# Fitting a nanobody to Alistipes adenylate kinase

An aspartate stands out in this site on Alistipes adenylate kinase, offering a charged hydrogen-bond acceptor beside a patch of hydrophobic side chains. The binder that meets it is a nanobody. The structures and binding outcomes described here are all computed predictions, with no measurements behind them.

Target sequence: MINIVLFGAPGCGKGTQAQRLKEHYGIDHVSTGEVIRDEIRRGTELGRSMEQYIREGRLAPDEIVIGMIANYVAGHKEAKGCIFDGFPRTTVQAEEFDRILAGHGLKVDIMVDIHVPEEELVKRILLRGKDSGRADDASEEVIRGRLDVYRKQTAVVADYYASQNKYASVDGVGTMDEVFGRIAAVIDGLK

Starting nanobody: EVQLVESGGGLVQPGGSLRLSCTASGMLGLIIEMGWYRQAPGNQRELAATIFSSGSTSYADSVKGRFTISRDKNTVYLQMNSLKPEDTAVYYCHLDLEVSRSFSVDYWGQGTQVTVSS

Here is the predicted structure of the unmutated complex.
Amino acid sequence: MINIVLFGAPGCGKGTQAQRLKEHYGIDHVSTGEVIRDEIRRGTELGRSMEQYIREGRLAPDEIVIGMIANYVAGHKEAKGCIFDGFPRTTVQAEEFDRILAGHGLKVDIMVDIHVPEEELVKRILLRGKDSGRADDASEEVIRGRLDVYRKQTAVVADYYASQNKYASVDGVGTMDEVFGRIAAVIDGLK
Amino acid sequence: EVQLVESGGGLVQPGGSLRLSCTASGMLGLIIEMGWYRQAPGNQRELAATIFSSGSTSYADSVKGRFTISRDKNTVYLQMNSLKPEDTAVYYCHLDLEVSRSFSVDYWGQGTQVTVSS
């Protein structure tokens, strides 16, 4: 079982790499939205709590979502592992996630951070915005603002996992195959 | 439970108009965006129009100038004018809802059929 936290700024190709890693290692890609909807549909304790926040128009504590993700992973212990896309996003979230996983005999094995220079990311996102029709993808100012938020979040989480020797930075420049090979080398190097 | 209920689809002749509506229930506020995606047989689901909480809108090139999206609280509308046969599709309401500081959840309606033929 291998549990991967996968990070990459908007435009880095993270989604493509996550799909390829899922196929190659036979591991699940965890969508937080799908996990939340499923917990609500099933009427779990956390699902009922989240639904109450939604019904009342209040923001739930992030810890509820973290608990849902951990429950998902615990319920899939026979799986080969999970890829967590863009989660955790703070040191507090990472600590809580590790604590909940440990209660189920599980852990995060590695955080993989796909690095692409900011100017390349801006270029890719602007091209994507022209095709997608999303307004926030079409503005350079909005794009750079999102990248700033992303960097701050990544830095604190990277420090957290690096202190446990669970962090790897991967050069995200190159063909899809080249980048995948770099990520796979990191994963294959575990154990 | 959050639910999206679409209405307003139907059969119309080329050049005609339809007005779609979609109401979100089971939630209050915290809408990031609401919009309409469409899927023609054999094609991928694609954005037609969306409106953000700020009031900003975005349209697919194929519908610009003919479709107008608007929102009143939890209800989104799509006014479709000058309809063409290529607008024939199932139209799906989409909602992206902020649920916590760091997380959002999206929801989809069941879809409503729009058919443009003579």
């Amino acid at each position: 079982m291998i549990n991967i936290v996968l990070f990459g700024a908007p435009g880095c190709g993270k989604g493509t790499q996550a799909q390829r890693l899922k196929e190659h290692y036979g591991i699940d890609h965890v969508s937080t939205g799908e996990v939340i909807r499923d917990e609500i549909r099933r009427g779990t304790e956390l699902g009922r709590s989240m639904e109450q926040y939604i019904r009342e128009g209040r923001l739930a504590p992030d810890e509820i979502v973290i608990g849902m993700i951990a429950n998902y992973v615990a319920g899939h212990k026979e799986a080969k592992g999970c890829i967590f896309d863009g989660f955790p996003r703070t040191t507090v979230q990472a600590e809580e996630f590790d604590r909940i996983l440990a209660g189920h005999g599980l852990k995060v094995d590695i955080m993989v951070d796909i690095h692409v220079p900011e100017e390349e990311l801006v270029k890719r996102i602007l091209l994507r915005g022209k095709d997608s029709g999303r307004a926030d993808d079409a503005s350079e100012e909005v794009i750079r603002g999102r990248l700033d938020v992303y960097r701050k979040q990544t830095a604190v989480v990277a420090d957290y996992y690096a202190s446990q020797n669970k962090y790897a930075s991967v050069d995200g420049v190159g063909t899809m195959d080249e980048v995948f090979g770099r990520i796979a080398a990191v994963i294959d190097g575990l154990k | 439970e959050v639910q999206l209920v679409e209405s307003g689809g139907g059969l119309v002749q080329p050049g005609g108009s339809l007005r779609l509506s979609c109401t979100a229930s089971g939630m209050l506020g915290l809408i990031i965006e609401m919009g309409w995606y469409r899927q023609a047989p054999g094609n991928q689901r694609e954005l037609a129009a969306t409106i953000f909480s700020s009031g900003s809108t975005s349209y697919a090139d194929s519908v610009k100038g003919r479709f107008t999206i608007s929102r009143d609280k939890n209800t989104v509308y799509l006014q479709m004018n000058s309809l063409k046969p290529e607008d024939t599709a199932v139209y799906y309401c989409h909602l992206d809802l902020e649920v916590s500081r760091s997380f959002s959840v999206d929801y989809w309606g069941q879809g409503t059929q729009v058919t443009v033929s003579s």

Residues are numbered sequentially along each chain, not by an antibody scheme. The aspartate is target Asp62, and at the start it hydrogen-bonds to Ser100, Arg101 and Ser102 in the binder's CDR3 loop. CDR1 lies along the target from Ile54 to Leu59. Each step modifies the running best, initially the starting nanobody.

## Step 1: Leu28 to Trp

The Leu28 to Trp mutant is predicted to bind far less avidly than the running best. In CDR1, Leu28 rests against target Arg55 and Glu56 and shares a backbone hydrogen bond with Ile54. The tryptophan variant cannot be placed reliably, so its contacts are unknown, though the indole may be too bulky here. Leucine stays.

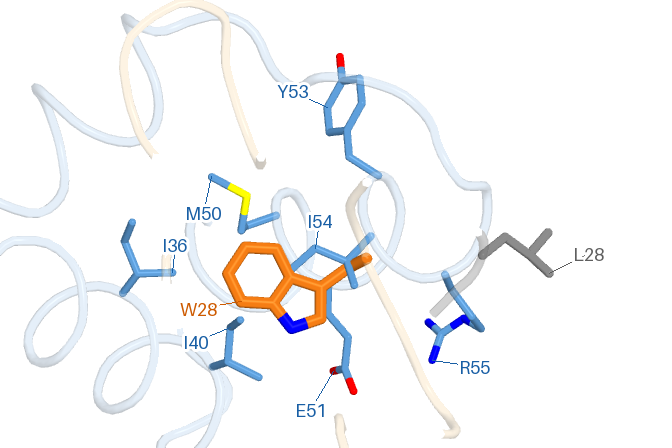
Leu28 to Trp, overlaid on the earlier pose near target Glu51, Ile54 and Arg55, with the old side chain gray, the new one orange and target residues blue. Throughout, dashed lines are the polar contacts of just the one model drawn; the text goes by what most predictions agree on, which may be fewer bonds.

## Step 2: Phe103 to Val

Assuming the binder acquires Phe103 to Val, the complex is expected to be less stable. This CDR3 ring touches target Thr32, Asp62, Val65 and Phe87, whereas valine reaches only Thr32. The binder shifts, and its Arg101 and Ser102 lose their backbone hydrogen bonds to Asp62. Valine is probably too short to seat the loop, and is dropped.

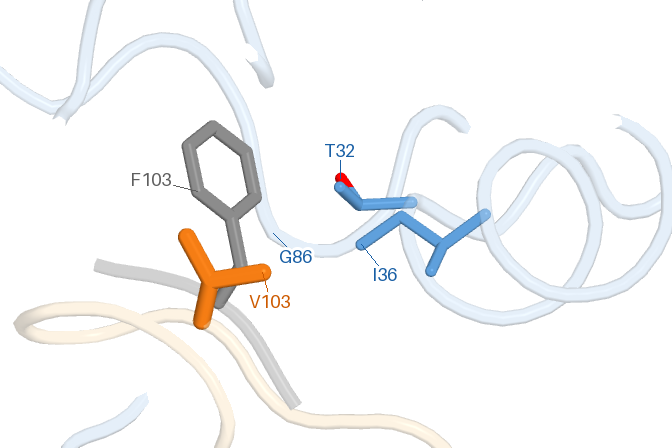
Phe103 to Val near target Thr32, Ile36 and Gly86, with the old binder overlaid on the new pose.

## Step 3: Tyr59 to Phe

In the Tyr59 to Phe variant, the binder's predicted hold is essentially unchanged. Neither ring makes lasting contact with the target from this CDR2 position, so the hydroxyl seems to matter little. The running best keeps tyrosine.

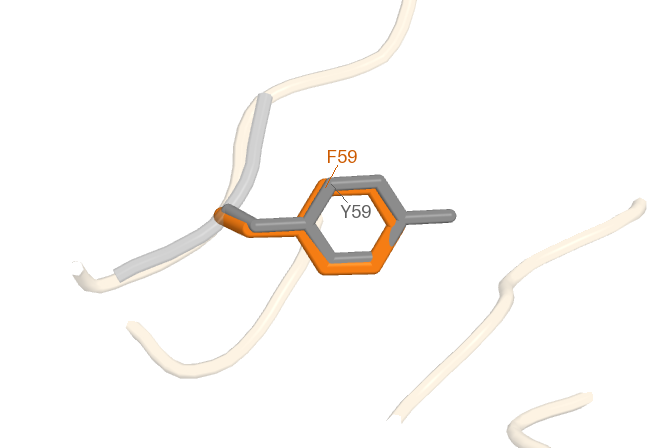
Tyr59 to Phe, with the old binder overlaid on the new pose and no target residue near enough to draw.

## Step 4: Ser100 to Thr

If we introduce Ser100 to Thr, we can expect tighter binding. Threonine preserves this CDR3 residue's hydrogen bond to target Asp62 and extends its packing to Ala60 and Pro61. Binder Phe103 also gains contact with target Arg89, although the backbone bond from binder Arg101 to Asp62 disappears. The added methyl group plausibly fills spare room without sacrificing the hydroxyl. Thr100 is carried forward.

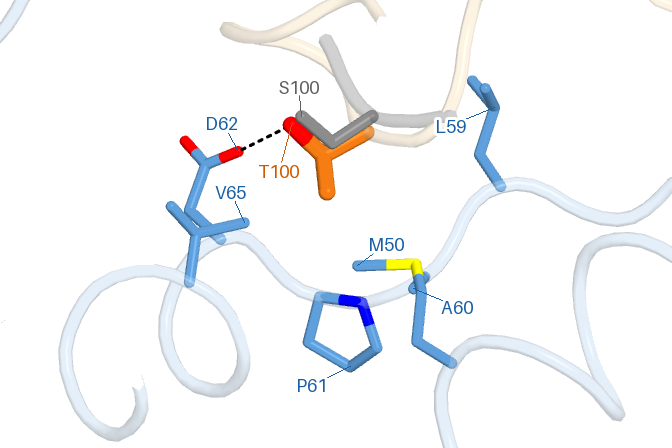
Ser100 to Thr beside target Ala60, Pro61 and Asp62.

## Step 5: Glu98 to Arg

The Glu98 to Arg mutant should, by prediction, bind less avidly than the running best. Both CDR3 side chains lie against target Leu59, but binder Phe103 loses contact with target Arg89. A positive charge may be unwelcome in this arginine-rich site, though the contacts show no specific repulsion. Glutamate stays.

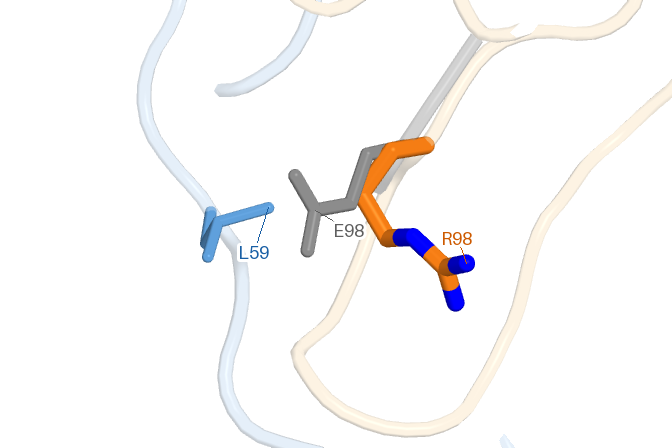
Glu98 to Arg beside target Leu59.

## Step 6: Gly26 to Trp, Ser58 to Trp and Val105 to Gln

Assuming the binder acquires Gly26 to Trp, Ser58 to Trp and Val105 to Gln, the modelled complex is less stable. In CDR1, Trp26 adds packing against target Glu51, Ile54 and Arg55. In CDR2, Trp58 trades a hydrogen bond to target Ala135 for contact with Leu126. In CDR3, Gln105 keeps target Ile36, leaves Arg37 and bonds to the Gly33 backbone.

The binder moves, losing the backbone bonds from its Leu28 to Ile54 and from its Ser102 to target Arg89. No single substitution can be blamed, and none is kept.

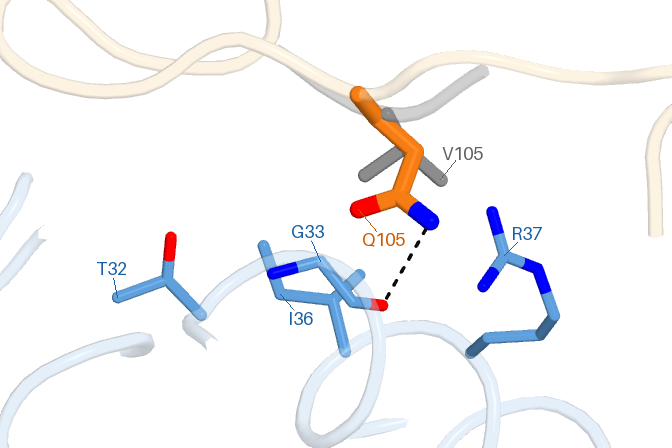
Val105 to Gln among target Thr32, Gly33, Ile36 and Arg37.

## Step 7: Arg101 to Ser

In the Arg101 to Ser variant, the computed hold on the target is weaker. Either CDR3 residue only grazes target Leu59, Ala60 and Asp62. The binder changes position, but the contacts do not explain the loss. Arginine stays.

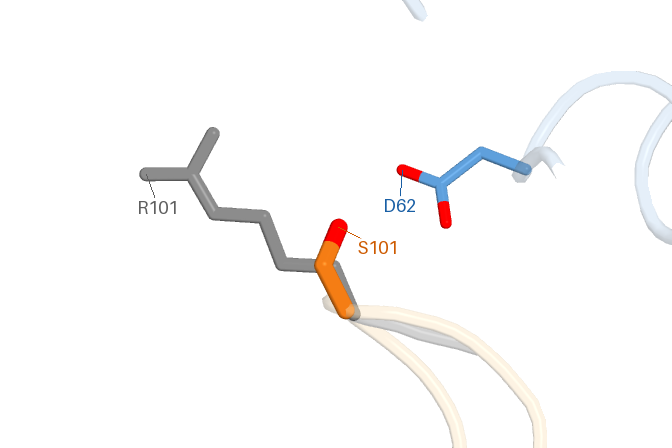
Arg101 to Ser near target Asp62.

## Step 8: Gly26 to Lys, Phe52 to Asn and Tyr107 to Leu

If we introduce Gly26 to Lys, Phe52 to Asn and Tyr107 to Leu, the prediction is looser binding. Lys26 meets target Arg55, while Asn52 in CDR2 replaces packing against target Ala135 and Asp136 with a hydrogen bond to Asp136. Leu107 in CDR3 gives up tyrosine's contact with target Arg37.

Binder Val2 gains a backbone bond to target Glu51, but binder Leu28 loses its bond to Ile54 and its contact with Glu56. These effects cannot be separated, and the set is discarded.

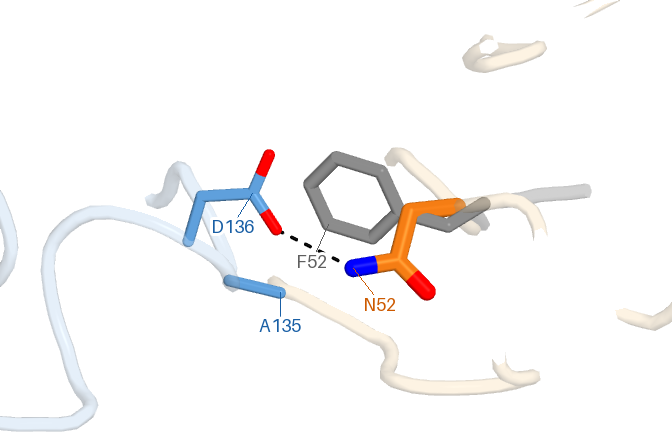
Phe52 to Asn beside target Ala135 and Asp136.

## Step 9: Leu30 to Asn

The Leu30 to Asn mutant is expected to bind less avidly than the running best. Leu30 in CDR1 covers the target loop of Gly57, Arg58 and Leu59, which asparagine scarcely reaches. The binder shifts, bringing its Met27 against target Glu51 but breaking the bond from its Leu28 to Ile54. This loop appears to prefer a nonpolar partner, and leucine is retained.

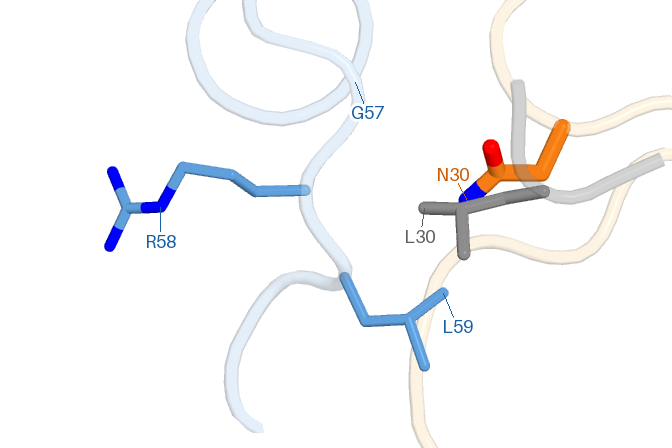
Leu30 to Asn beside target Gly57, Arg58 and Leu59.

## Step 10: Phe103 to Met

Assuming the binder acquires Phe103 to Met, the complex is predicted to be much less stable. In the running best, the ring sits among target Thr32, Val65, Phe87, Arg89 and Gln93. Methionine retains only Thr32 and Val65.

As the binder moves, its Val99 leaves target Met50, its Thr100 leaves Pro61, and its Ser102 loses the backbone bond to Asp62. Together with the valine result, this suggests that the pocket needs a broad, rigid ring as well as hydrophobicity. Methionine is rejected.

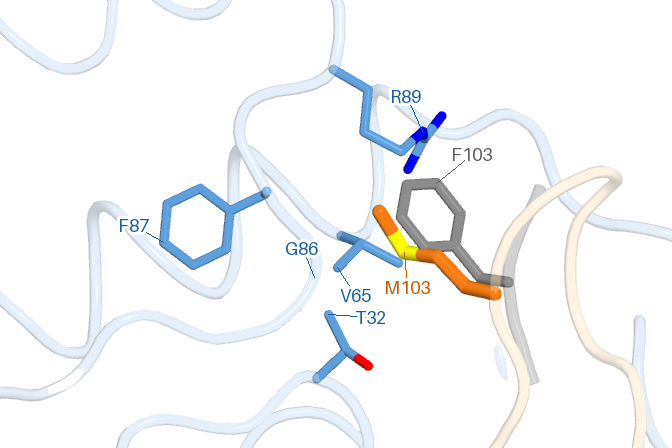
Phe103 to Met among target Thr32, Val65, Phe87 and Arg89, with the old binder overlaid on the new pose.

## Step 11: Ser104 to Asn

In the Ser104 to Asn variant, the modelled hold is about the same. Serine merely brushes target Gly33, and asparagine finds no consistent partner, so this CDR3 side chain probably contributes little. Serine stays.

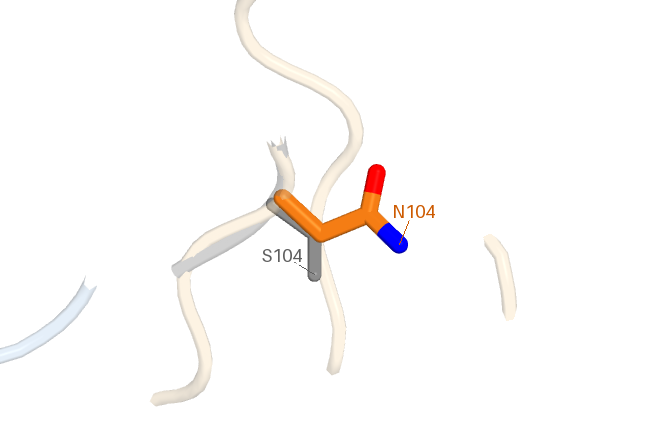
Ser104 to Asn, with no target residue near enough to draw.

## Step 12: Met27 to Asp

If we introduce Met27 to Asp, we can expect much looser binding. In the running best, this CDR1 methionine only skims target Ile54 and Arg55, and aspartate's contacts are similarly faint. Neighboring binder Leu28, however, loses its backbone bond to Ile54 and its packing against Glu56. A carboxylate near target Glu56 may unsettle the loop, although the direct contacts hardly explain so large an effect. Methionine stays.

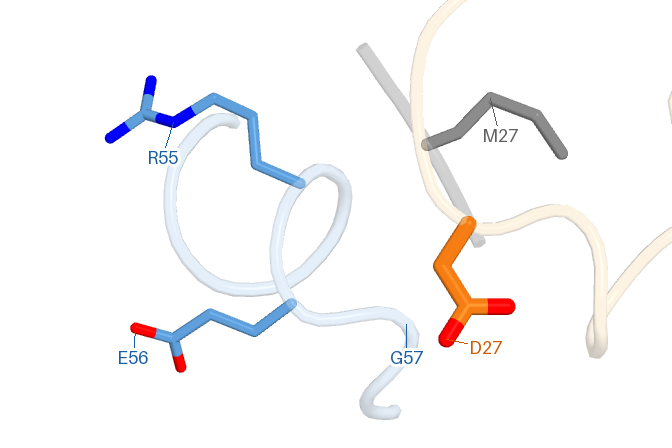
Met27 to Asp near target Arg55, Glu56 and Gly57, with the old binder overlaid on the new pose.

## Step 13: Phe52 to Lys

The Phe52 to Lys mutant is predicted to bind about as well as the running best. Lysine abandons the ring's contacts with target Ala135 and Asp136, and binder Phe103 parts from target Arg89. This CDR2 packing therefore seems dispensable. With nothing gained, the substitution is not kept.

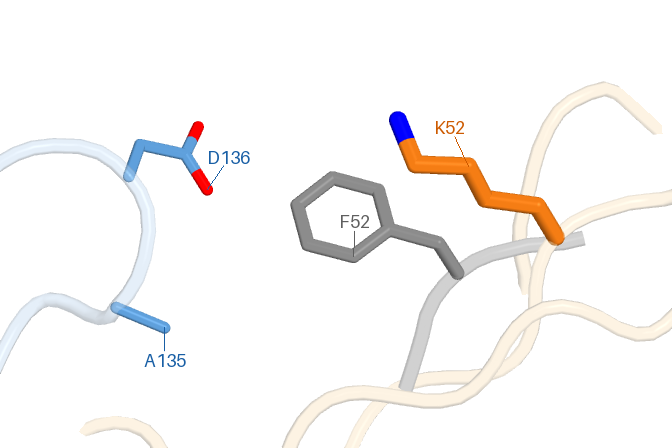
Phe52 to Lys near target Ala135 and Asp136.

## Step 14: Leu97 to Phe

Assuming the binder acquires Leu97 to Phe, the computed complex is far less stable. Leu97 in CDR3 fits against target Ile54, yet the larger ring hardly meets it. The binder shifts, and although its Met27 gains contact with target Arg55, its Glu1 loses a backbone bond to Glu51 and its Leu28 loses the Ile54 bond and Glu56 contact. The ring probably cannot fit where leucine does, and is rejected.

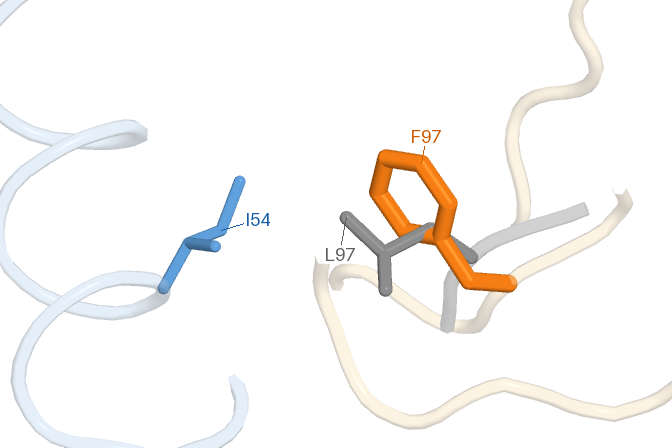
Leu97 to Phe beside target Ile54.

## Step 15: Leu28 to Ser, Ser58 to Asn and Phe103 to Tyr

In the variant combining Leu28 to Ser, Ser58 to Asn and Phe103 to Tyr, the predicted hold is stronger. Ser28 sheds the packing against target Arg55 and Glu56 but preserves the backbone bond to Ile54. Asn58 releases target Ala135 and only brushes Lys130 and Ser139.

Tyr103 keeps the phenylalanine's contacts and adds a hydrogen bond to target Gln93, while binder Ser102 settles against Arg89. The new hydroxyl on the ring is a plausible source of the gain, but no variant isolates it. All three substitutions are carried forward.

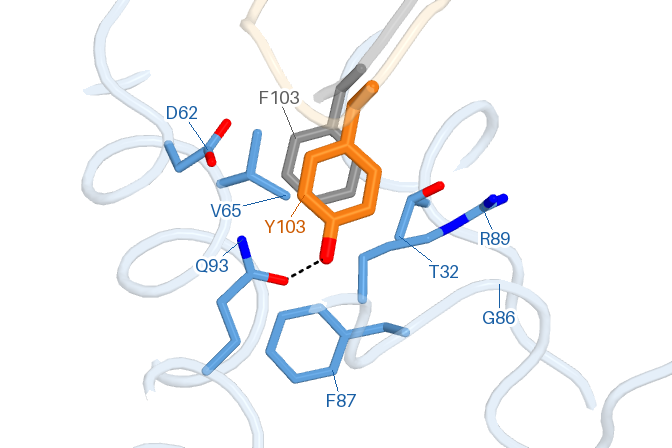
Phe103 to Tyr among target Thr32, Val65, Phe87, Arg89 and Gln93.

## Step 16: Ser102 to His

If we introduce Ser102 to His, the prediction is tighter binding. Histidine gives up serine's hydrogen bond to target Gln93 but retains the backbone and side-chain bonds to Asp62. Its packing spreads from target Arg89 to include Asp62 and Thr90. Binder Tyr103 also gains contact with Asp62 and a hydrogen bond to the Arg89 backbone. The imidazole seems to suit this polar rim by adding surface while still hydrogen-bonding. His102 is kept.

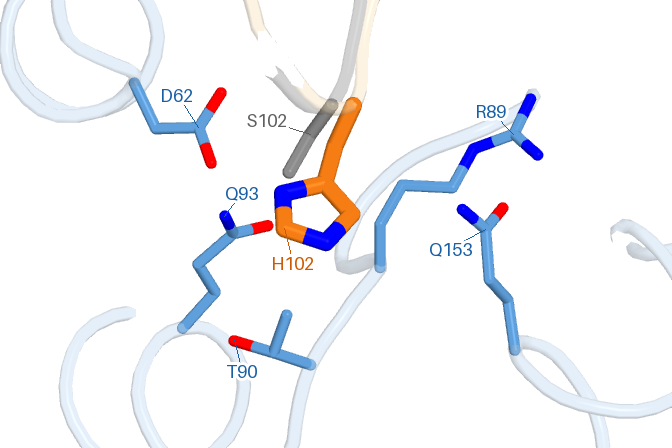
Ser102 to His among target Asp62, Arg89, Thr90 and Gln93.

## The resulting design

The best design overall combines Leu28 to Ser, Ser58 to Asn, Ser100 to Thr, Ser102 to His and Phe103 to Tyr. Its interface is modelled with confidence, and it is predicted to bind far better than the starting nanobody.

Final sequence: EVQLVESGGGLVQPGGSLRLSCTASGMSGLIIEMGWYRQAPGNQRELAATIFSSGSTNYADSVKGRFTISRDKNTVYLQMNSLKPEDTAVYYCHLDLEVTRHYSVDYWGQGTQVTVSS

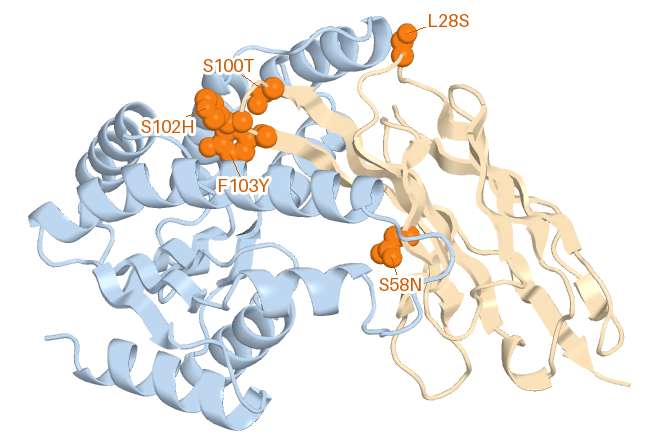
The whole final complex, with the target pale blue, the binder pale orange and side chains that differ from the start as orange spheres.

## What this target wants from a binder

The predictions favor a CDR3 that surrounds target Asp62 with side chains able both to hydrogen-bond and to pack, as Thr100 and His102 do. At binder position 103 they favor an aromatic ring against target Thr32, Val65 and Phe87, with tyrosine also able to bond to the pocket's polar edge.

Around target Ile54 and the loop that follows it, they favor leucine at binder positions 30 and 97 and an intact backbone bond from position 28, where a small side chain can suffice. Every variant that loses this bond is predicted to bind more weakly. The single substitutions at binder positions 52, 59 and 104 make little difference.

The predictions argue against added bulk at binder positions 28 and 97, a nonaromatic residue at 103, aspartate at 27, asparagine at 30, arginine at 98 and serine at 101. Extra contact appears most useful when it leaves the binder seated at both Asp62 and Ile54.